Designing a nanobody against a periplasmic heavy metal sensor

The site on this periplasmic heavy metal sensor from Allomuricauda nanhaiensis poses a mixed chemical problem. Its helices present greasy side chains interspersed with acidic ones, beside a loop with exposed backbone. A binder has to cover the nonpolar surface without stranding polar groups that give up their water.

The target sequence is: MVFFNVGLSQEDCQLGVGGQDDQVIMEVFQLNDNQKDKLKSWSAELKVRNDILKDRAKHLLKRHEGSSPEVLMTFSKQYKDILDSMKQNALMMDRRLLSTLNAKQYNLYLELCSQLTLRPMYVDRSVDEK

The starting nanobody is: DVQLVESGGGSVQAGGSLRLSCAASGKTLFLIAMGWFRQAPGKEREGVAAGSRVYKKTYYADSVKGRFTVSLDNAENTVYLQMNSLKPEDTALYYCAAATRESGKWTPSEEYVYWGQGTQVTVSS

Modelled complex:
Amino acid sequence: MVFFNVGLSQEDCQLGVGGQDDQVIMEVFQLNDNQKDKLKSWSAELKVRNDILKDRAKHLLKRHEGSSPEVLMTFSKQYKDILDSMKQNALMMDRRLLSTLNAKQYNLYLELCSQLTLRPMYVDRSVDEK
Amino acid sequence: DVQLVESGGGSVQAGGSLRLSCAASGKTLFLIAMGWFRQAPGKEREGVAAGSRVYKKTYYADSVKGRFTVSLDNAENTVYLQMNSLKPEDTALYYCAAATRESGKWTPSEEYVYWGQGTQVTVSS
């Protein structure tokens, strides 16, 4: 049995929380005040985490300017680890916001992802039904 | 950071057809609706047709109903306007536009935040 609708090379459907699109995220999903407050807090947390990592990356680049090929290979691994950490932080913030969405908001996210053939992130949603 | 690029404009005789295309690029995930507006010389810009990506709804100005068809290719981030039975009154600069919010009714121009440069359509009698 061949699976239908299973994309083999789909890109992930990323929101970009903490980037340049927080205001658009608030508007598109019609976030309530609690969700907006959480988004703003997570965006601030991401900025702090990424500023630390960006500073480490700048220091690595400056420290190894003109270094030997062997030293540059070790530097490349450390630099990649920093970039990977930034990527993981961004994905974590997207998942946190998605976990706050109610069914209507999450269904909108799924529909937007589907329209662009992007793979949605599936999260446990702890939504207060009251 | 959304860019819209129109193509397909040109000159045609009355009764003819044209197909306009508009490709969106950049951060397109949040585009809820895409559509077409037009402006003839000395007139105000008016909505022509629009499609909702999420609510699967289309909207048409009364003057084009039955003659124009808007369609969306979401995988290609492209909106099309098929214009049939063209009249000299359809002569205008046609703009593609995109919105990040939709009221669920006719989407007036103030809801659209991204705009293309326009493509000229000229219909001669």

Every structure and every effect on binding described here comes from computation, not experiment. Residues are numbered sequentially along each chain, without an antibody numbering scheme. Mutations are always in the binder, and each design is compared with its parent, the best design so far.

At the start, the binder's CDR1 loop lays Leu29 and Phe30 on the target's hydrophobic side chains, while its Lys27 reaches the target's loop. Val54 in CDR2 and Asn74 in the framework meet the target helix that runs from Leu108 to Leu116.

1. Which way does predicted binding move with Thr28 to Phe and Arg53 to Val? Sharply downward, so the parent stays. Thr28 in CDR1 only grazes the target's Leu116, and Arg53 in CDR2 brushes the target's Glu111, Gln115 and Leu116. The variant has no reliable bound arrangement. Such faint contacts do little to explain the loss, and neither mutation can be singled out.

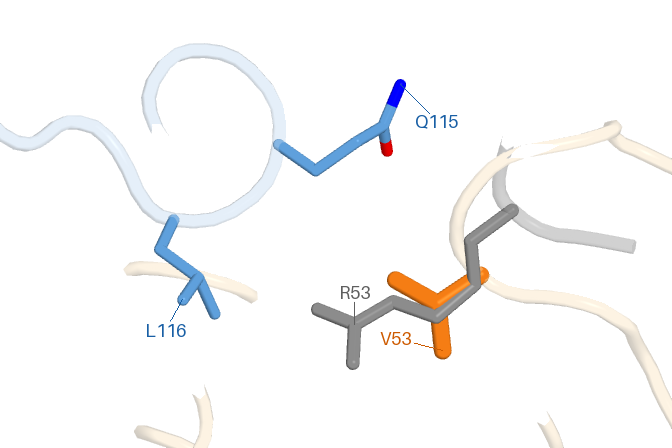
Arg53 to Val near the target's Gln115 and Leu116, with the old side chain gray, the new one orange and target residues blue. Throughout, dashed lines are the polar contacts of just the one model drawn; some don't hold up in repeat predictions, and the text doesn't count them.

2. Are Lys27 to Leu and Arg101 to Lys predicted to hurt binding? Yes, badly, and both are dropped. Lys27 hydrogen-bonds to the backbone of the target's Gln14 and Leu15 and rests against its Asp21, whereas Arg101 in CDR3 has no lasting contact. No convincing complex forms in the model. A leucine side chain cannot donate hydrogen bonds and may suit this polar spot poorly, though it is not tested alone.

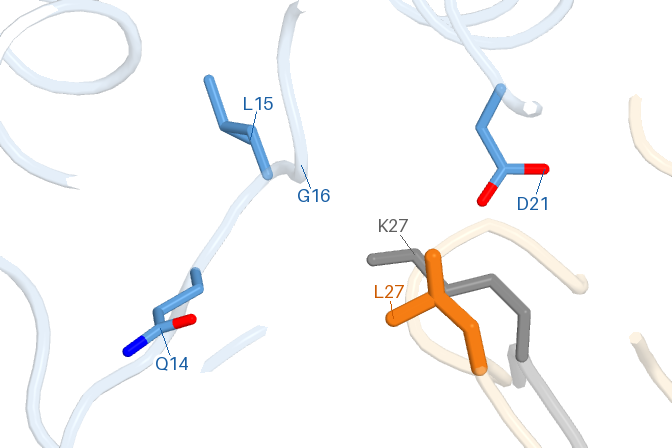
Lys27 to Leu beside the target's Gln14, Leu15, Gly16 and Asp21.

3. Is the design with Lys27 to Arg and Phe30 to Tyr a stronger binder in the model? Yes, stronger, and it becomes the parent. Arg27 keeps the backbone hydrogen bonds and adds a salt bridge to the target's Asp21. Tyr30 retains phenylalanine's packing on the target's Leu15, Val24, Ile25, Val28 and Phe29, and now also touches Asp21 and hydrogen-bonds to the Leu15 backbone. The binder's Ile32 loses its packing on the target's Leu112. Both mutations add polar bonds while preserving the old contacts at their positions, so either or both may account for the gain.

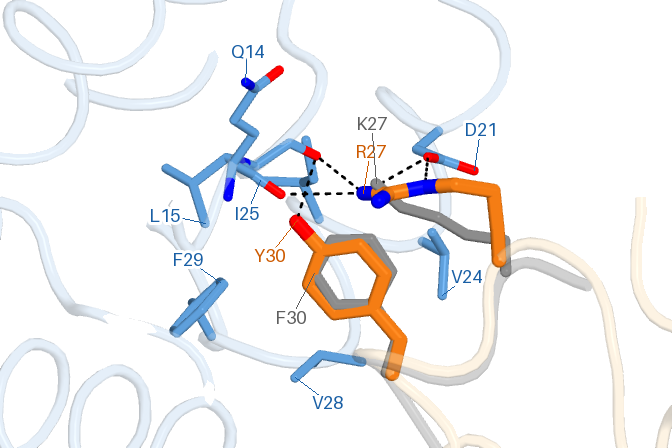
Phe30 to Tyr and Lys27 to Arg among the target's Gln14, Leu15, Asp21, Val24, Ile25, Val28 and Phe29.

4. Would a design with Tyr30 to Ile and Thr100 to Val be preferred over the parent? No, the parent is predicted to bind far better. Tyr30 spans the hydrophobic patch, and Thr100 in CDR3 sits against the target's Val24. The variant cannot be placed with confidence. Isoleucine is greasy but lacks tyrosine's reach and hydroxyl, a plausible cause, although Val100 may contribute.

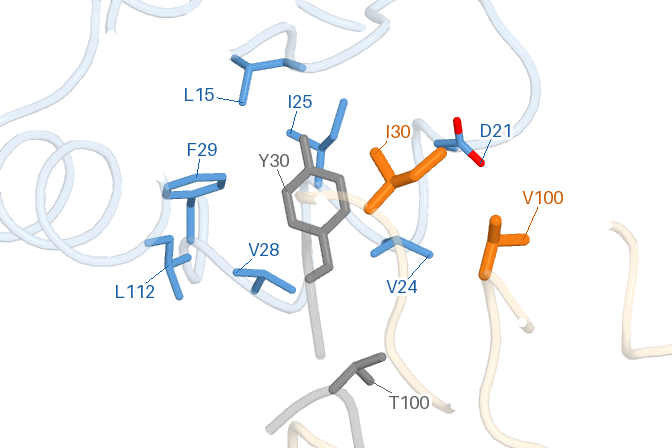
Tyr30 to Ile and Thr100 to Val near the target's Leu15, Asp21, Val24, Val28 and Phe29.

5. With Ile32 to Leu and Val54 to Phe, does the nanobody hold on as well as before? No, its modelled hold is much weaker, and the parent stands. Ile32 in CDR1 only skims the target's Val28 and Leu112, while Val54 nestles against the target's Leu108, Glu111 and Leu112. No dependable pose emerges. A phenyl ring may be too bulky where valine fits, but the change at position 32 could also matter.

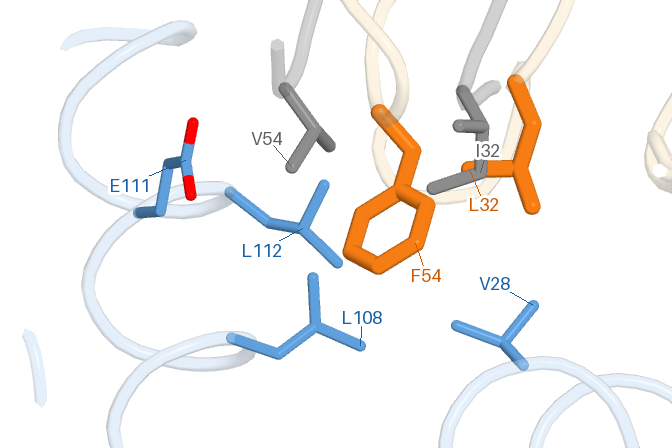
Val54 to Phe and Ile32 to Leu beside the target's Val28, Leu108, Glu111 and Leu112.

6. Suppose Leu29 to Tyr, Tyr30 to Gly and Arg53 to Gln are introduced. What happens to binding? It is expected to weaken greatly, so none is kept. In the parent, Leu29 lies on the target's Cys13, Leu112 and Leu116, and Arg53 makes a backbone hydrogen bond to the target's Gln115. The variant finds no settled position. Glycine removes the ring at position 30 and tyrosine may crowd position 29, but the effects cannot be separated.

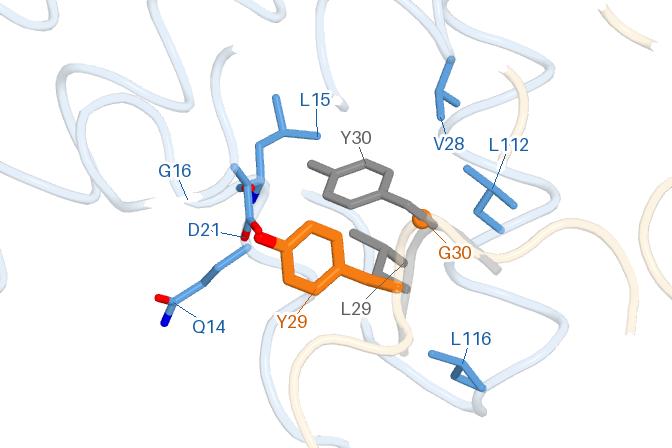
Tyr30 to Gly and Leu29 to Tyr, overlaid on the parent's pose near the target's Leu15, Asp21, Val28, Leu112 and Leu116.

7. In which direction do Arg27 to Pro and Leu29 to Met shift computed binding? Downward, and the parent remains. Pro27 still touches the target's Asp21 but loses the salt bridge and the hydrogen bonds to the target's loop. Met29 keeps the target's Leu112 and Leu116 while trading its Cys13 for its Tyr109. The lost polar bonds are a likely cost, though the complex still forms without them.

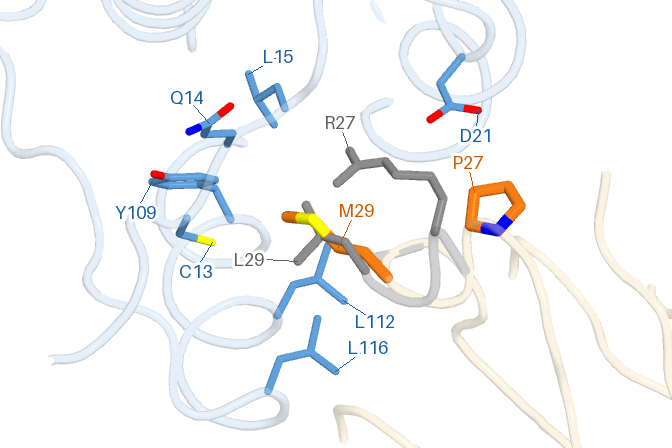
Leu29 to Met and Arg27 to Pro with the target's Cys13, Gln14, Leu15, Asp21, Tyr109, Leu112 and Leu116.

8. Does Val113 to Arg harm predicted binding? No, it helps, and it is carried forward. Val113 in CDR3 has no persistent contact, but arginine reaches across to pack on the target's Val24 and form a salt bridge with its Glu27. The binder's Thr100 also gains a hydrogen bond to that glutamate. This mutation comes alone, so it earns the credit, probably because a long stem with a charged tip suits a greasy residue next to an acid.

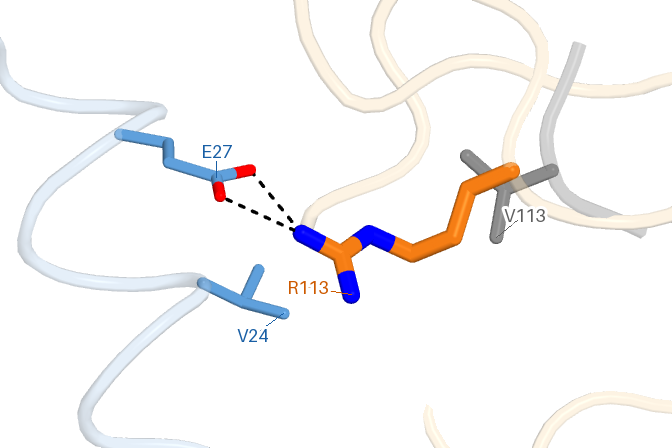
Val113 to Arg beside the target's Val24 and Glu27.

9. Do Lys57 to Thr, Pro108 to Arg and Ser109 to Pro make a stronger binder? Yes, the prediction is stronger, and all three pass into the new parent. Neither position 57 in CDR2 nor positions 108 and 109 in CDR3 touch the target steadily, before or after. Their contacts do not explain the gain, and an effect on loop shape is only a guess.

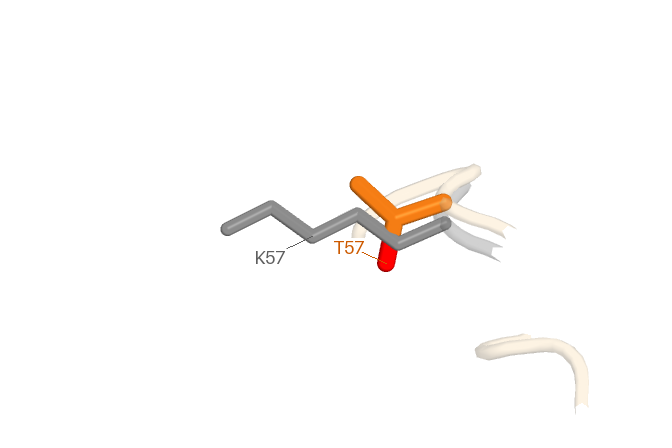
Lys57 to Thr, with no target residue close enough to be drawn.

10. Would the design with Leu29 to Asp be favored over the parent? No, the parent is far ahead in predicted binding and stays. Leucine covers the target's Cys13, Leu112 and Leu116, whereas the aspartate variant yields no trustworthy complex. This lone mutation shows that position 29 matters, presumably because a short, charged side chain sheds water at great cost and gains little from nonpolar neighbors.

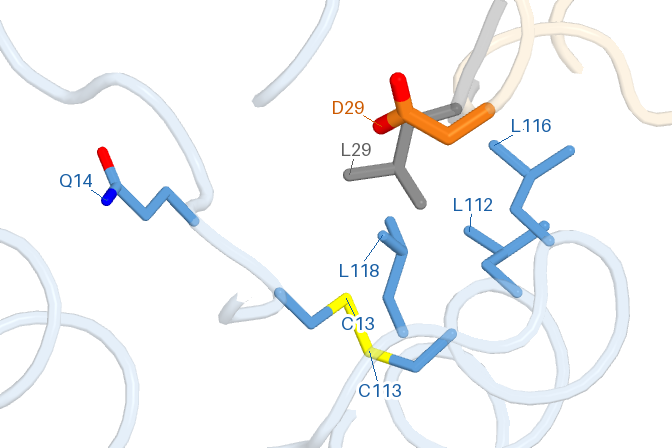
Leu29 to Asp, overlaid on the parent's pose near the target's Cys13, Leu112, Cys113, Leu116 and Leu118.

11. After Arg27 to Lys and Arg113 to Val, does the binder grip as well as before? No, its computed grip is much poorer, and both arginines are retained. Lys27 hydrogen-bonds to the target's Gln14 backbone but not to Leu15, and touches Asp21 without a salt bridge. Val113 loses the target's Val24 and Glu27. The binder's Thr100 also loses its bond to Glu27, as does Arg101, which forms a salt bridge there in the parent. New packing by the binder's Ile32 and Arg53 evidently does not compensate.

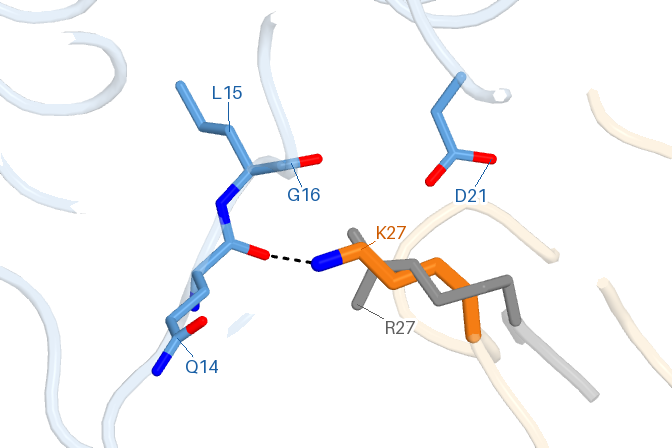
Arg27 to Lys beside the target's Gln14, Leu15, Gly16 and Asp21.

12. If Arg27 to Tyr is introduced, what becomes of binding? It is predicted to weaken, so the parent is kept. Tyr27 preserves the hydrogen bonds to the target's Gln14 and Leu15 backbone, but merely packs on its Asp21, and the binder's Tyr30 slips off that aspartate. With only one mutation made, this suggests that the salt bridge adds something beyond the hydrogen bonds.

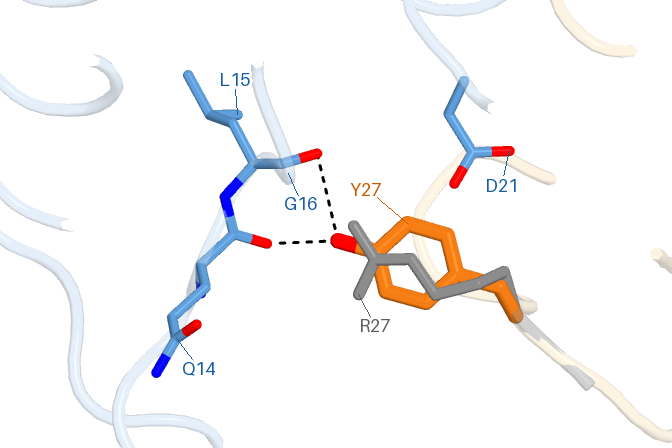
Arg27 to Tyr beside the target's Gln14, Leu15, Gly16 and Asp21.

13. Where does modelled binding go with Leu29 to Val, Tyr30 to Thr and Lys56 to Tyr? Steeply down, and all are discarded. No credible pose remains. The shorter side chains at positions 29 and 30 probably cover less of the hydrophobic patch, and tyrosine cannot replace the salt bridge from Lys56 in CDR2 to the target's Glu111. Any of these could contribute.

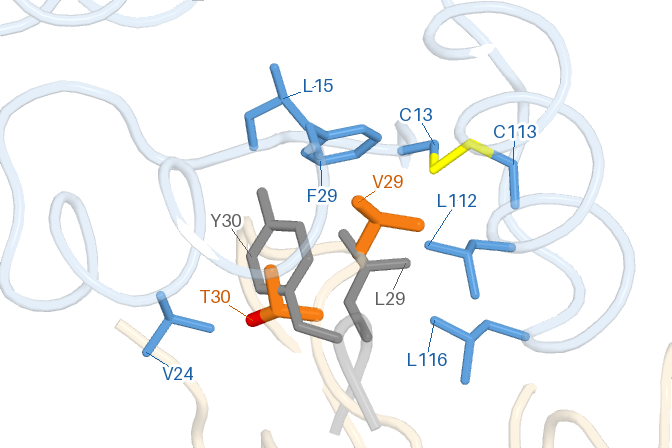
Tyr30 to Thr and Leu29 to Val near the target's Cys13, Leu15, Val24, Phe29, Leu112 and Leu116.

14. Are Arg27 to Tyr, Tyr30 to Met and Thr100 to Pro expected to damage binding? Yes, severely, and the parent holds. Tyr27 keeps the backbone bond to the target's Leu15 but loses the one to Gln14 and the Asp21 salt bridge. Met30 makes no hydrogen bond and reaches only the target's Val24, Val28 and Phe29. Pro100 stays on the target's Val24 but loses the bond to Glu27. The binder's Arg101 and Arg113 lose packing, while its Leu29 and Arg53 gain some. The drop exceeds that for Tyr27 alone, implicating Met30, Pro100 or both.

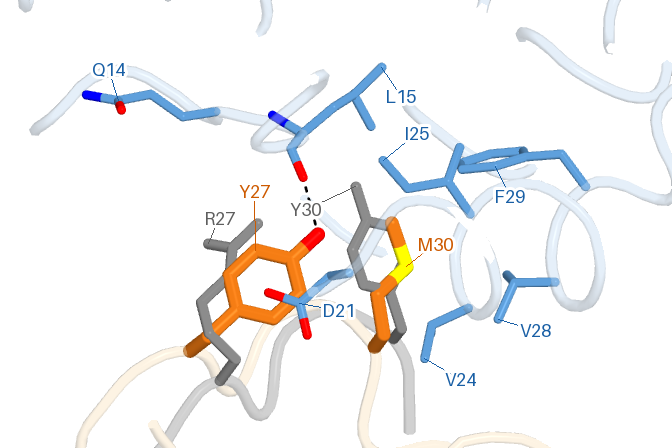
Tyr30 to Met and Arg27 to Tyr among the target's Gln14, Leu15, Asp21, Val24, Ile25, Val28 and Phe29.

15. Is the design with Thr28 to Val and Thr100 to Tyr a tighter binder? No, it is predicted to be far weaker, and it is set aside. The binder's Val28 now packs on the target's Leu116, and Tyr100 spreads over the target's Val24, Glu27 and Val28, but the hydrogen bond to Glu27 is gone. The binder's Arg27 gains some packing, yet Arg101 loses its salt bridge, Arg113 leaves the target's Val24 and Leu29 leaves the target's Cys13. The large ring may displace its neighbors, though Thr28 to Val could share the blame.

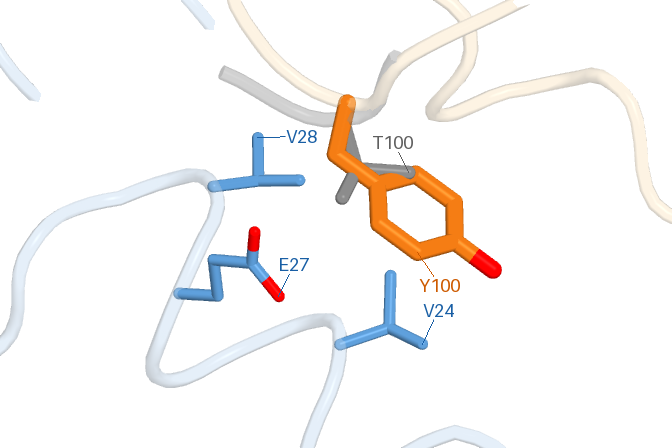
Thr100 to Tyr against the target's Val24, Glu27 and Val28.

The best overall is design 9, which carries Lys27 to Arg, Phe30 to Tyr, Lys57 to Thr, Pro108 to Arg, Ser109 to Pro and Val113 to Arg. It is predicted to bind far better than the starting nanobody, with a confidently modelled interface.

Its sequence is: DVQLVESGGGSVQAGGSLRLSCAASGRTLYLIAMGWFRQAPGKEREGVAAGSRVYKTTYYADSVKGRFTVSLDNAENTVYLQMNSLKPEDTALYYCAAATRESGKWTRPEEYRYWGQGTQVTVSS

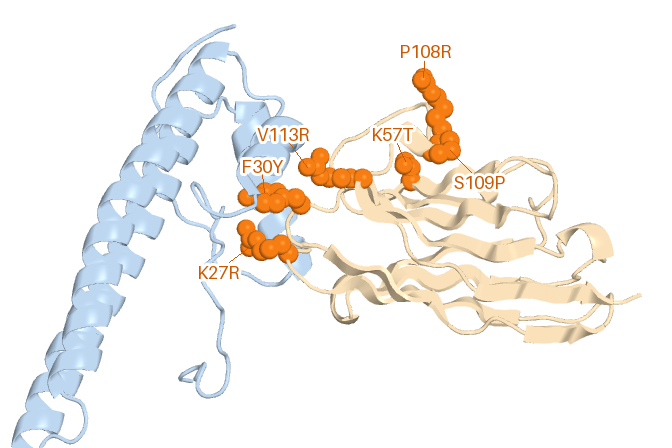
The whole final complex, with the target pale blue, the binder pale orange and side chains that differ from the start as orange spheres.

For this target, the predictions favor a hydrophobic center ringed by polar bonds. In the center, binder position 29 suits leucine, against the target's Cys13, Leu112 and Leu116. Position 30 suits an aromatic ring, with tyrosine covering the target's Leu15, Val24, Ile25, Val28 and Phe29 while bonding to its backbone. A compact valine at binder position 54 meets the target's Leu108 and Glu111.

Around the rim, the favored design answers the target's acids with positive charges: Arg27 for Asp21, Lys56 for Glu111, and Arg101 and Arg113 for Glu27, supported by the small hydroxyl side chain of Thr100. The binder's Arg27 also bonds to the target's loop backbone, and its Arg53 and Asn74 bond to the target's Gln115.

The predictions argue most directly against aspartate at binder position 29 and against giving up the salt bridge at position 27. Non-aromatic residues at position 30 and bulky rings at 54 or 100 also fare poorly, though only in combination with other mutations.